# Designing a helical minibinder for a bacterial DUF721 domain-containing protein

The site on this bacterial DUF721 domain-containing protein asks a binder to handle two kinds of chemistry side by side. One helical stretch offers valine, leucine and isoleucine, while another sets a tryptophan among arginines and glutamates. A binder has to cover nonpolar surface without cutting nearby charges off from water or a partner.

Target sequence: MSRRSPLRQPIPVGEVLQKILKPADLRLTEQRARIRWAWEQAVAEQFKAQSRLVDYQRKILWIEVPSSLWMQELQFVKPQILANLNELLGSGVVNDLRFRIGTEKQAKC

Starting binder, 70 residues: SRRAARRRFRRLYREVIRRAPPSLVKKVRILYYFMEELYDVLNRLGDSDRDFYAVMNAFQAALEAIRDSL

Folding the sequences together gives this model.
Amino acid sequence: MSRRSPLRQPIPVGEVLQKILKPADLRLTEQRARIRWAWEQAVAEQFKAQSRLVDYQRKILWIEVPSSLWMQELQFVKPQILANLNELLGSGVVNDLRFRIGTEKQAKC
Amino acid sequence: SRRAARRRFRRLYREVIRRAPPSLVKKVRILYYFMEELYDVLNRLGDSDRDFYAVMNAFQAALEAIRDSL
């Protein structure tokens, strides 16, 4: 090729994002997306409707549950969920799950 | 509107994820969650509509490229 670099074939999402977001915000946003993806894979189907990932801070995932009974159920399976998350994300990304009672439903649109 | 752009992307996602071979499913799902996180961030920051639609249009185009590769 003469004097021009090859045209990029991938969609330029990364270039757009770098112009709009600070590097730290972009890294955090990408990390949050990977963690949400991993959560959806790590939790058994029967618990998905009774749990909602609401936050990730300082390597702790915060999970809302509808009642103290569901909190107890999720506490019982917490070691397995953490093992699944570590397998998907690598160790040191999620150190703990913390539960709190809430009733807010996630909006789809 | 901003909500309409999100709905358009989600509609395309549902189409693409249904047709995606196993080799692309992870990539498509991560792209979806990345869009959802950015939608929340951009609305929280109060960024201009120009920046918001630049990001959403880039996500739409990325997902359309995947659809067209199927």
């Amino acid at each position: 090729m003469s004097r021009r670099s090859p045209l990029r074939q991938p969609i330029p999402v990364g270039e757009v994002l770098q112009k709009i977001l600070k590097p730290a915000d972009l890294r955090l946003t990408e990390q949050r997306a990977r963690i949400r993806w991993a959560w959806e894979q790590a939790v058994a189907e029967q618990f998905k409707a009774q749990s909602r990932l609401v936050d990730y801070q300082r390597k702790i995932l915060w999970i809302e549950v509808p009642s103290s009974l569901w909190m107890q159920e999720l506490q019982f399976v917490k070691p397995q969920i953490l093992a699944n998350l570590n397998e998907l994300l690598g160790s040191g990304v999620v150190n703990d799950l913390r539960f709190r009672i809430g009733t807010e439903k996630q909006a789809k649109c | 509107s901003r909500r309409a752009a999100r709905r358009r992307f989600r509609r395309l996602y549902r189409e693409v994820i249904r047709r995606a071979p196993p080799s692309l499913v992870k990539k498509v799902r991560i792209l979806y969650y990345f869009m959802e996180e950015l939608y929340d961030v951009l609305n929280r920051l109060g960024d201009s509509d120009r920046d918001f639609y630049a990001v959403m249009n880039a996500f739409q185009a990325a997902l359309e490229a995947i659809r067209d590769s199927l």

All structures here are modelled, so every effect on binding is a prediction and not a measurement. Each variant is made from, and compared with, the best design so far. Replacements are always in the binder, and target residues are marked as such.

## 1. Positions 6, 51 and 62

R to M at position 6, D to L at position 51 and A to W at position 62 together rank worse than the start. Beforehand, binder D51 lies against target I20, binder A62 grazes target V13, and binder R6 has no lasting partner. The variant cannot be placed reliably. Tryptophan may be too bulky here, but its effect is not isolated.

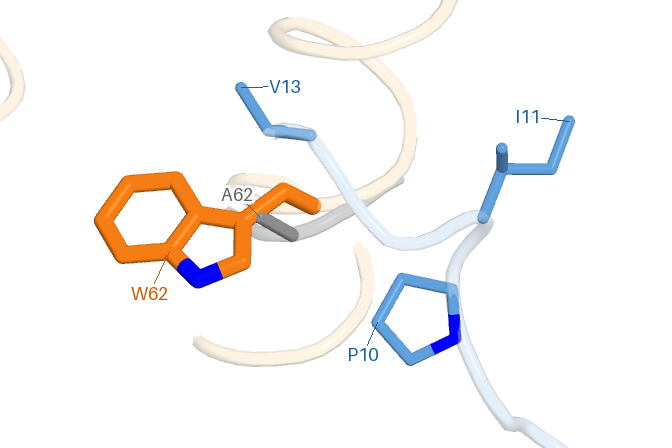
A to W at position 62, with the old side chain gray, the new one orange and target P10, I11 and V13 blue. These views use one predicted model apiece and draw its polar contacts as dashes; some don't hold up in repeat predictions, and the text doesn't count them.

## 2. Positions 26 and 61

K to R at position 26 with A to R at position 61 is predicted to be neutral, and the start is retained. Arginine at 26 rests on target W37 as lysine does, plausibly because both are long and positively charged. Neither residue at 61 engages the target consistently.

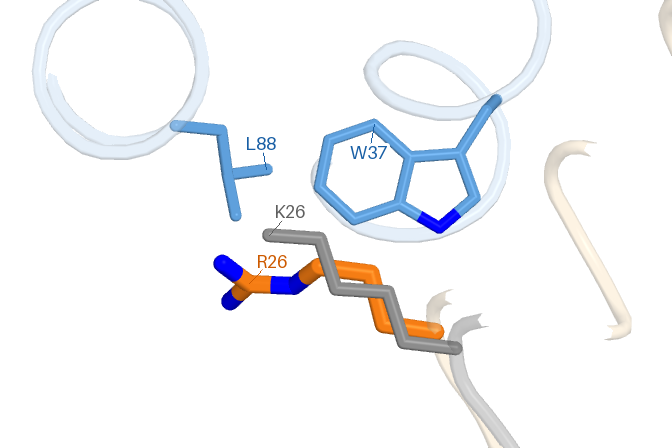
K to R at position 26, with target W37 and L88.

## 3. Positions 58, 61 and 62

A to I at position 58, A to R at position 61 and A to S at position 62 are jointly disfavored by the calculation. Binder A58 originally sits against target V13, with binder A62 just within reach. A branched isoleucine could crowd that spot, although the variant's placement is too uncertain to tell.

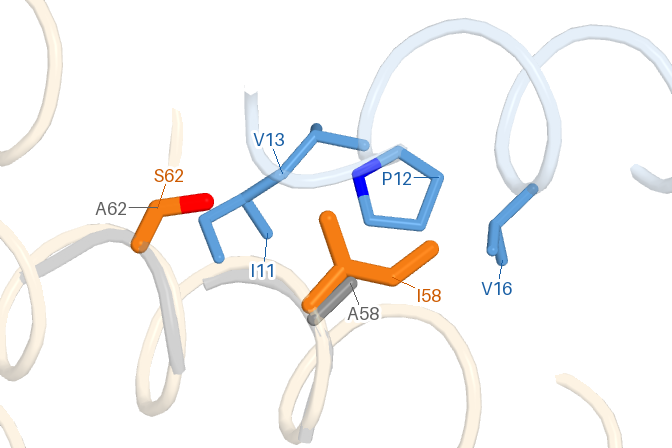
A to I at position 58 and A to S at position 62, overlaid on the earlier pose, with target I11, P12, V13 and V16.

## 4. Position 54

A to R at position 54 leaves the ranking about the same and is not kept. The alanine, on helix 3, brushes target V16 and I20, whereas arginine leans more fully on target V16. That closer contact brings no evident advantage.

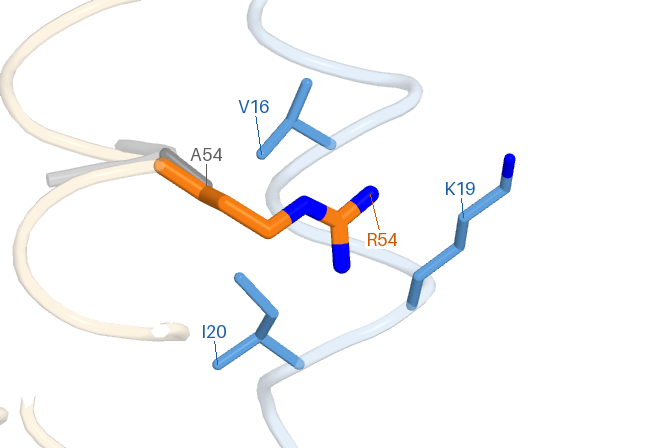
A to R at position 54, with target V16, K19 and I20.

## 5. Positions 29 and 30

With R to E at position 29 and I to L at position 30, the modelled interface improves greatly, and both replacements are carried forward. Both original residues, on helix 2, contact target W37. Binder E29 keeps that contact and adds a hydrogen bond to the tryptophan, while binder L30 reaches target R34 as well as W37.

Removing a positive charge near an arginine-rich helix may help, and leucine, which branches farther from the backbone than isoleucine, may fit more easily. This variant does not separate the two contributions.

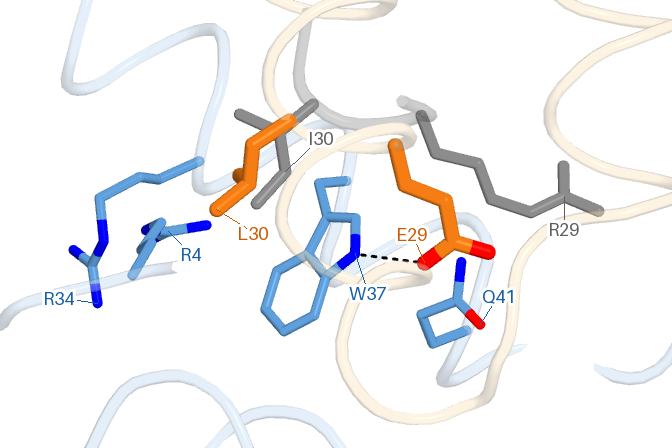
R to E at position 29 and I to L at position 30, with target R4, R34, W37 and Q41.

## 6. Positions 10, 27 and 37

R to D at position 10, K to L at position 27 and E to D at position 37 rank far worse than variant 5. Of the original residues, only binder E37 steadily meets the target, lying against its R32 and A33 and forming a salt bridge with its R36. The shorter aspartate may fail to span that gap, but no dependable model of the complex confirms this.

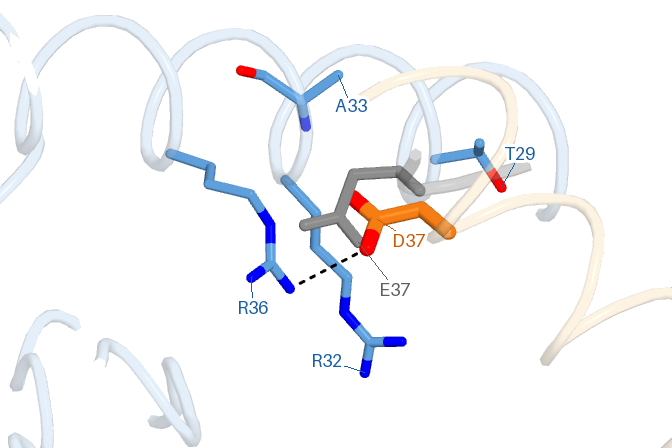
E to D at position 37, with target T29, R32, A33 and R36.

## 7. Position 29

E to I at position 29 is predicted to be strongly deleterious. Isoleucine still touches target W37, but its side chain cannot hydrogen bond. The lost bond need not be the cause, since a stiff, branched, nonpolar group may itself be a poor match for this spot.

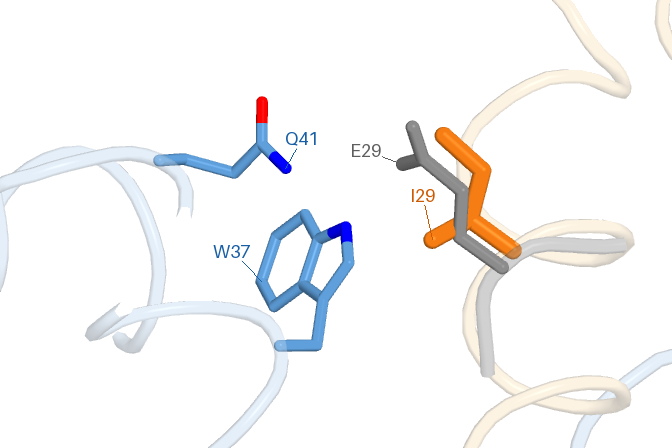
E to I at position 29, with target W37 and Q41.

## 8. Positions 29 and 30

E to R at position 29 combined with L to V at position 30 ranks far worse. The binder pair that covers target W37 and R34 is gone, and no clear binding arrangement emerges. The restored positive charge and the shorter reach of valine are both plausible causes.

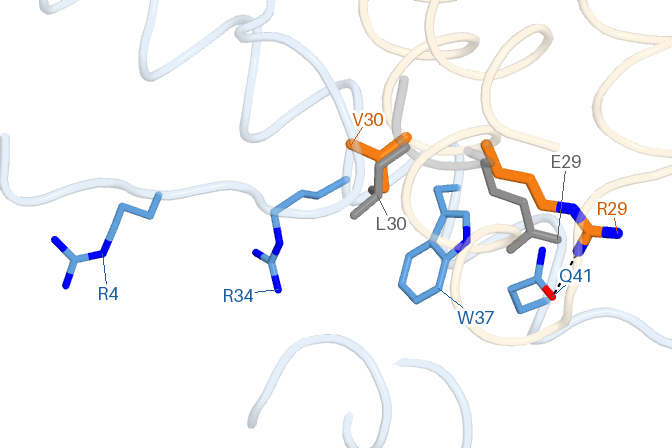
E to R at position 29 and L to V at position 30, with target R4, R34, W37 and Q41.

## 9. Position 33

Y to D at position 33 is heavily disfavored by the calculation. The tyrosine spreads across target A33, R36, W37 and E40, and without it the binder has no reliable placement. Aspartate probably covers too little of this surface, and its charge may also repel target E40.

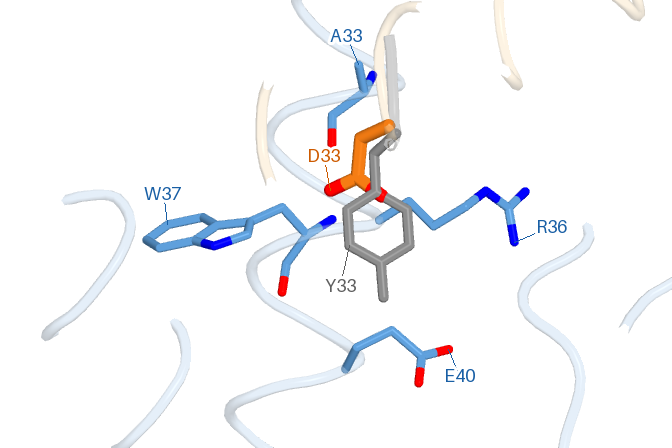
Y to D at position 33, overlaid on the earlier pose, with target A33, R36, W37 and E40.

## 10. Positions 14, 45 and 65

After R to M at position 14, L to E at position 45 and A to M at position 65, the modelled interface deteriorates. Binder M65 gains a contact with target I11, position 45 loses its light touch on target L21, and position 14 stays out of the interface. These contacts do not clearly explain the decline.

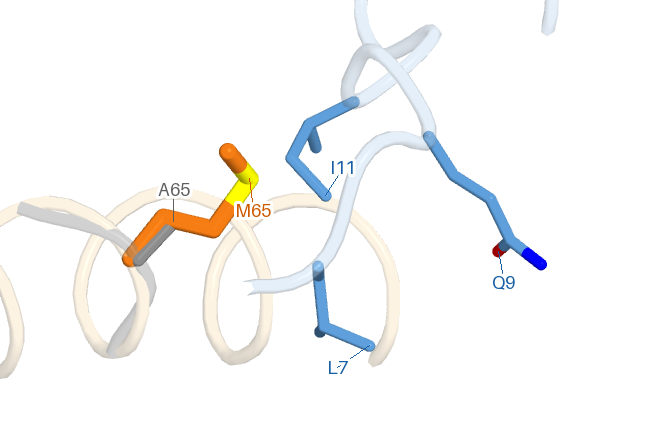
A to M at position 65, with target L7, Q9 and I11.

## 11. Position 47

D to V at position 47 is predicted to be beneficial and joins the best design so far. The aspartate, in a binder loop, has no stable target contact, while valine just reaches target I20. An uncharged group may be a better neighbor for that nonpolar patch, though so faint a contact is an incomplete explanation.

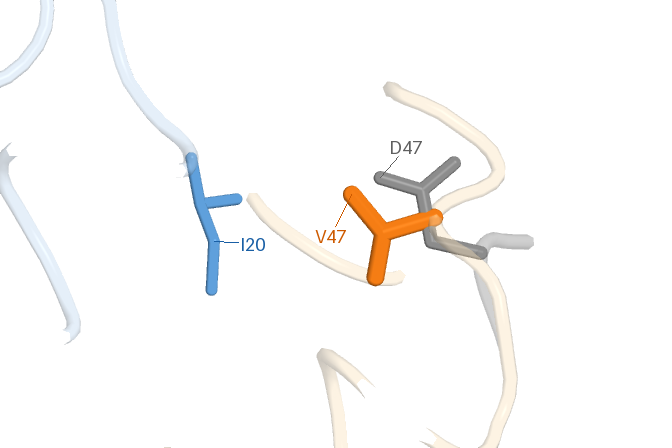
D to V at position 47, with target I20.

## 12. Positions 30, 37 and 59

L to V at position 30, E to D at position 37 and F to M at position 59 rank far worse than variant 11. In that design, binder L30 meets target R34 and W37, binder E37 forms salt bridges with target R32 and R36, and binder F59 covers target V13. Smaller side chains may loosen all three areas, but the variant's bound geometry is unresolved.

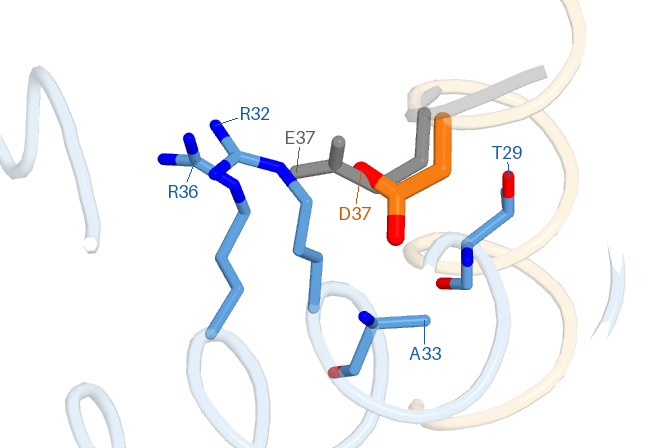
E to D at position 37, overlaid on the earlier pose, with target T29, R32, A33 and R36.

## 13. Positions 34, 51 and 54

The combination of F to K at position 34, D to S at position 51 and A to G at position 54 is predicted to be highly deleterious. Binder F34 nestles among target L17, L26, T29, E30 and A33, binder D51 contacts target I20, and binder A54 skims target V16. The variant yields no trustworthy complex. Burying a lysine could be costly, and glycine could destabilize helix 3.

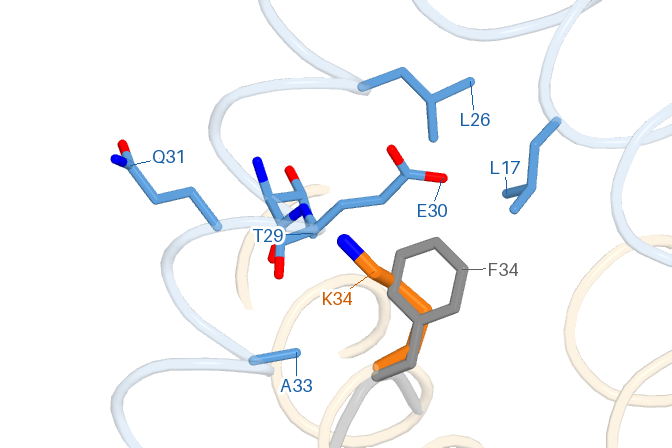
F to K at position 34, overlaid on the earlier pose, with target L17, L26, T29, E30 and A33.

## 14. Position 29

E to A at position 29 ranks about the same, so glutamate stays. Alanine loses the hydrogen bond and most of the contact with target W37, which suggests that neither is essential. The penalty in variant 7 therefore more likely comes from adding isoleucine than from removing glutamate.

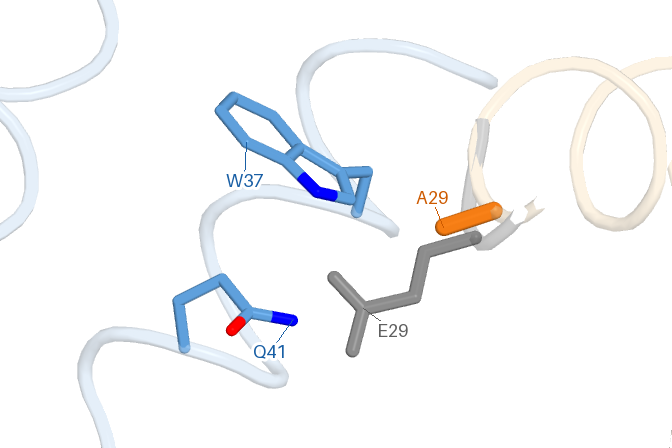
E to A at position 29, with target W37 and Q41.

## 15. Position 38

L to N at position 38 is neutral in the calculation and is not adopted. Asparagine preserves the contacts with target L17 and T29 and hydrogen bonds to the latter, which binder V41 now also touches. The threonine's polar character may explain why a polar neighbor is tolerated.

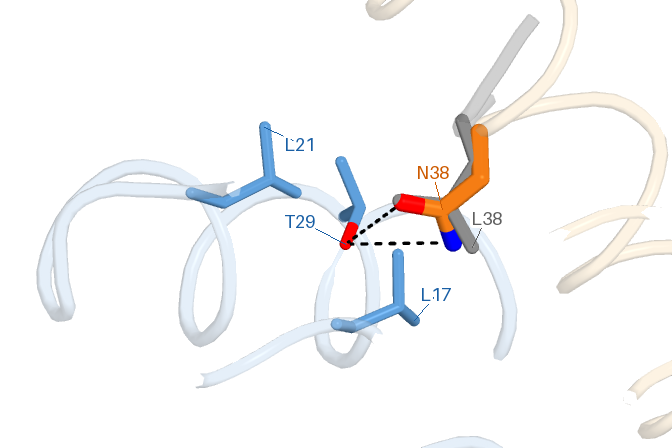
L to N at position 38, with target L17, L21 and T29.

## 16. Positions 34, 38 and 62

F to L at position 34, L to S at position 38 and A to E at position 62 are together favored by the calculation, and all are carried forward. Binder L34 gives up target L26 but retains target L17, T29, E30 and A33. Binder S38 only brushes target L17 and T29, while binder V41 settles against target L21. Binder E62 turns a marginal contact with target V13 into a hydrogen bond to its backbone.

Backbone NH groups near the start of a helix often lack partners, so a carboxylate may suit this spot. The smaller residues at 34 and 38 might also let helix 2 seat more comfortably. No single replacement can be given the credit.

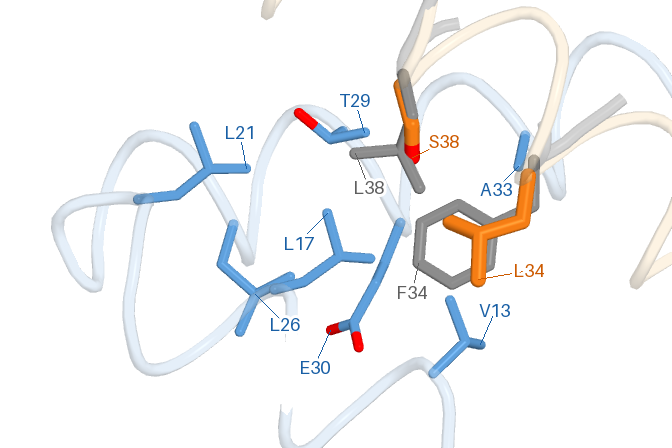
F to L at position 34 and L to S at position 38, with target L17, L21, L26, T29, E30 and A33.

## 17. Positions 30, 42 and 68

With L to Y at position 30, L to Y at position 42 and D to F at position 68, the modelled interface deteriorates sharply relative to variant 16. Position 30 keeps target R34 but trades target W37 for A33. Position 42 moves from the fringe of target I20 and L21 onto target L17, and position 68 remains without a partner. The larger rings at 30 and 42 may disturb the fit between the helices.

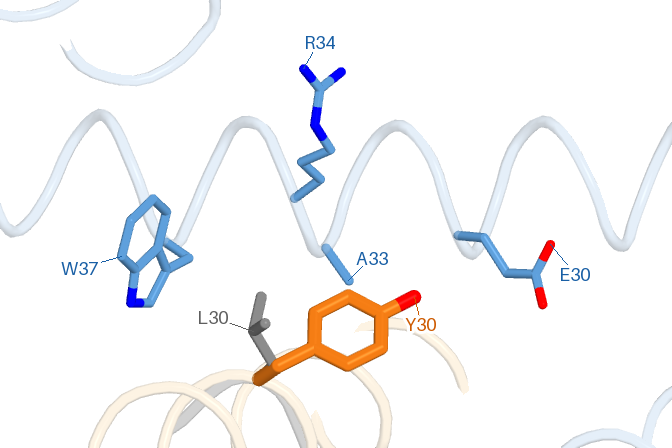
L to Y at position 30, with target E30, A33, R34 and W37.

## 18. Positions 37 and 59

E to L at position 37 with F to R at position 59 ranks far worse. Leucine cannot reproduce the salt bridges to target R32 and R36, and arginine puts a charge where phenylalanine covers target V13. Either could be responsible, and the variant has no convincing placement to inspect.

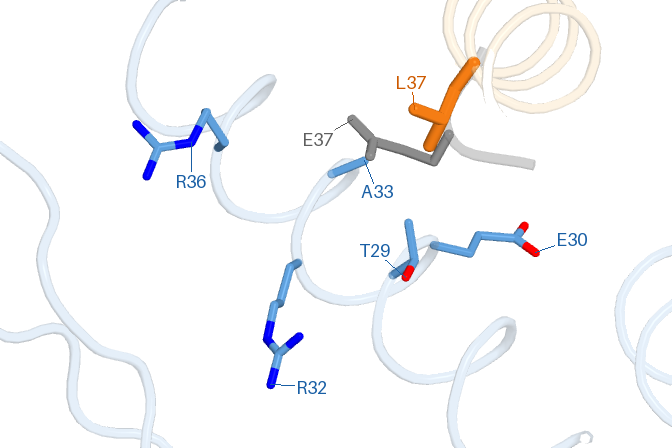
E to L at position 37, with target T29, R32, A33 and R36.

## The resulting design

Variant 16 is the best overall, ranking far better than the start with a confidently predicted interface. It carries binder E29 and L30 from variant 5, V47 from variant 11, and its own L34, S38 and E62.

Final binder sequence: SRRAARRRFRRLYREVIRRAPPSLVKKVELLYYLMEESYDVLNRLGVSDRDFYAVMNAFQAELEAIRDSL

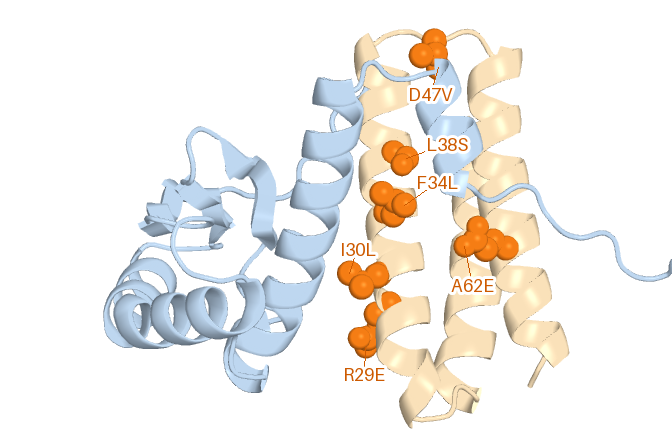
The whole final complex, with the target pale blue, the binder pale orange and side chains that differ from the start as orange spheres.

## What this target wants from a binder

Along binder helix 2, the predictions favor leucine at 30 and tyrosine at 33 against target W37, a nonpolar residue such as leucine at 34, and glutamate at 37 to pair with target R32 and R36. Of these, only position 33 is tested alone. Position 29 accepts glutamate or alanine, and position 38 tolerates a small polar side chain.

Facing the target's nonpolar stretch, the predictions favor valine over aspartate at binder position 47. The best design also keeps binder V55 on target L17 and a small A58 and aromatic F59 on target V13, whose backbone hydrogen bonds to binder E62.

The calculation argues most directly against isoleucine at 29 and aspartate at 33. Combined variants also suggest avoiding arginine at 29, valine or tyrosine at 30, a shorter or uncharged residue at 37, positive charge at 34 or 59, and bulky nonpolar groups at 58 or 62.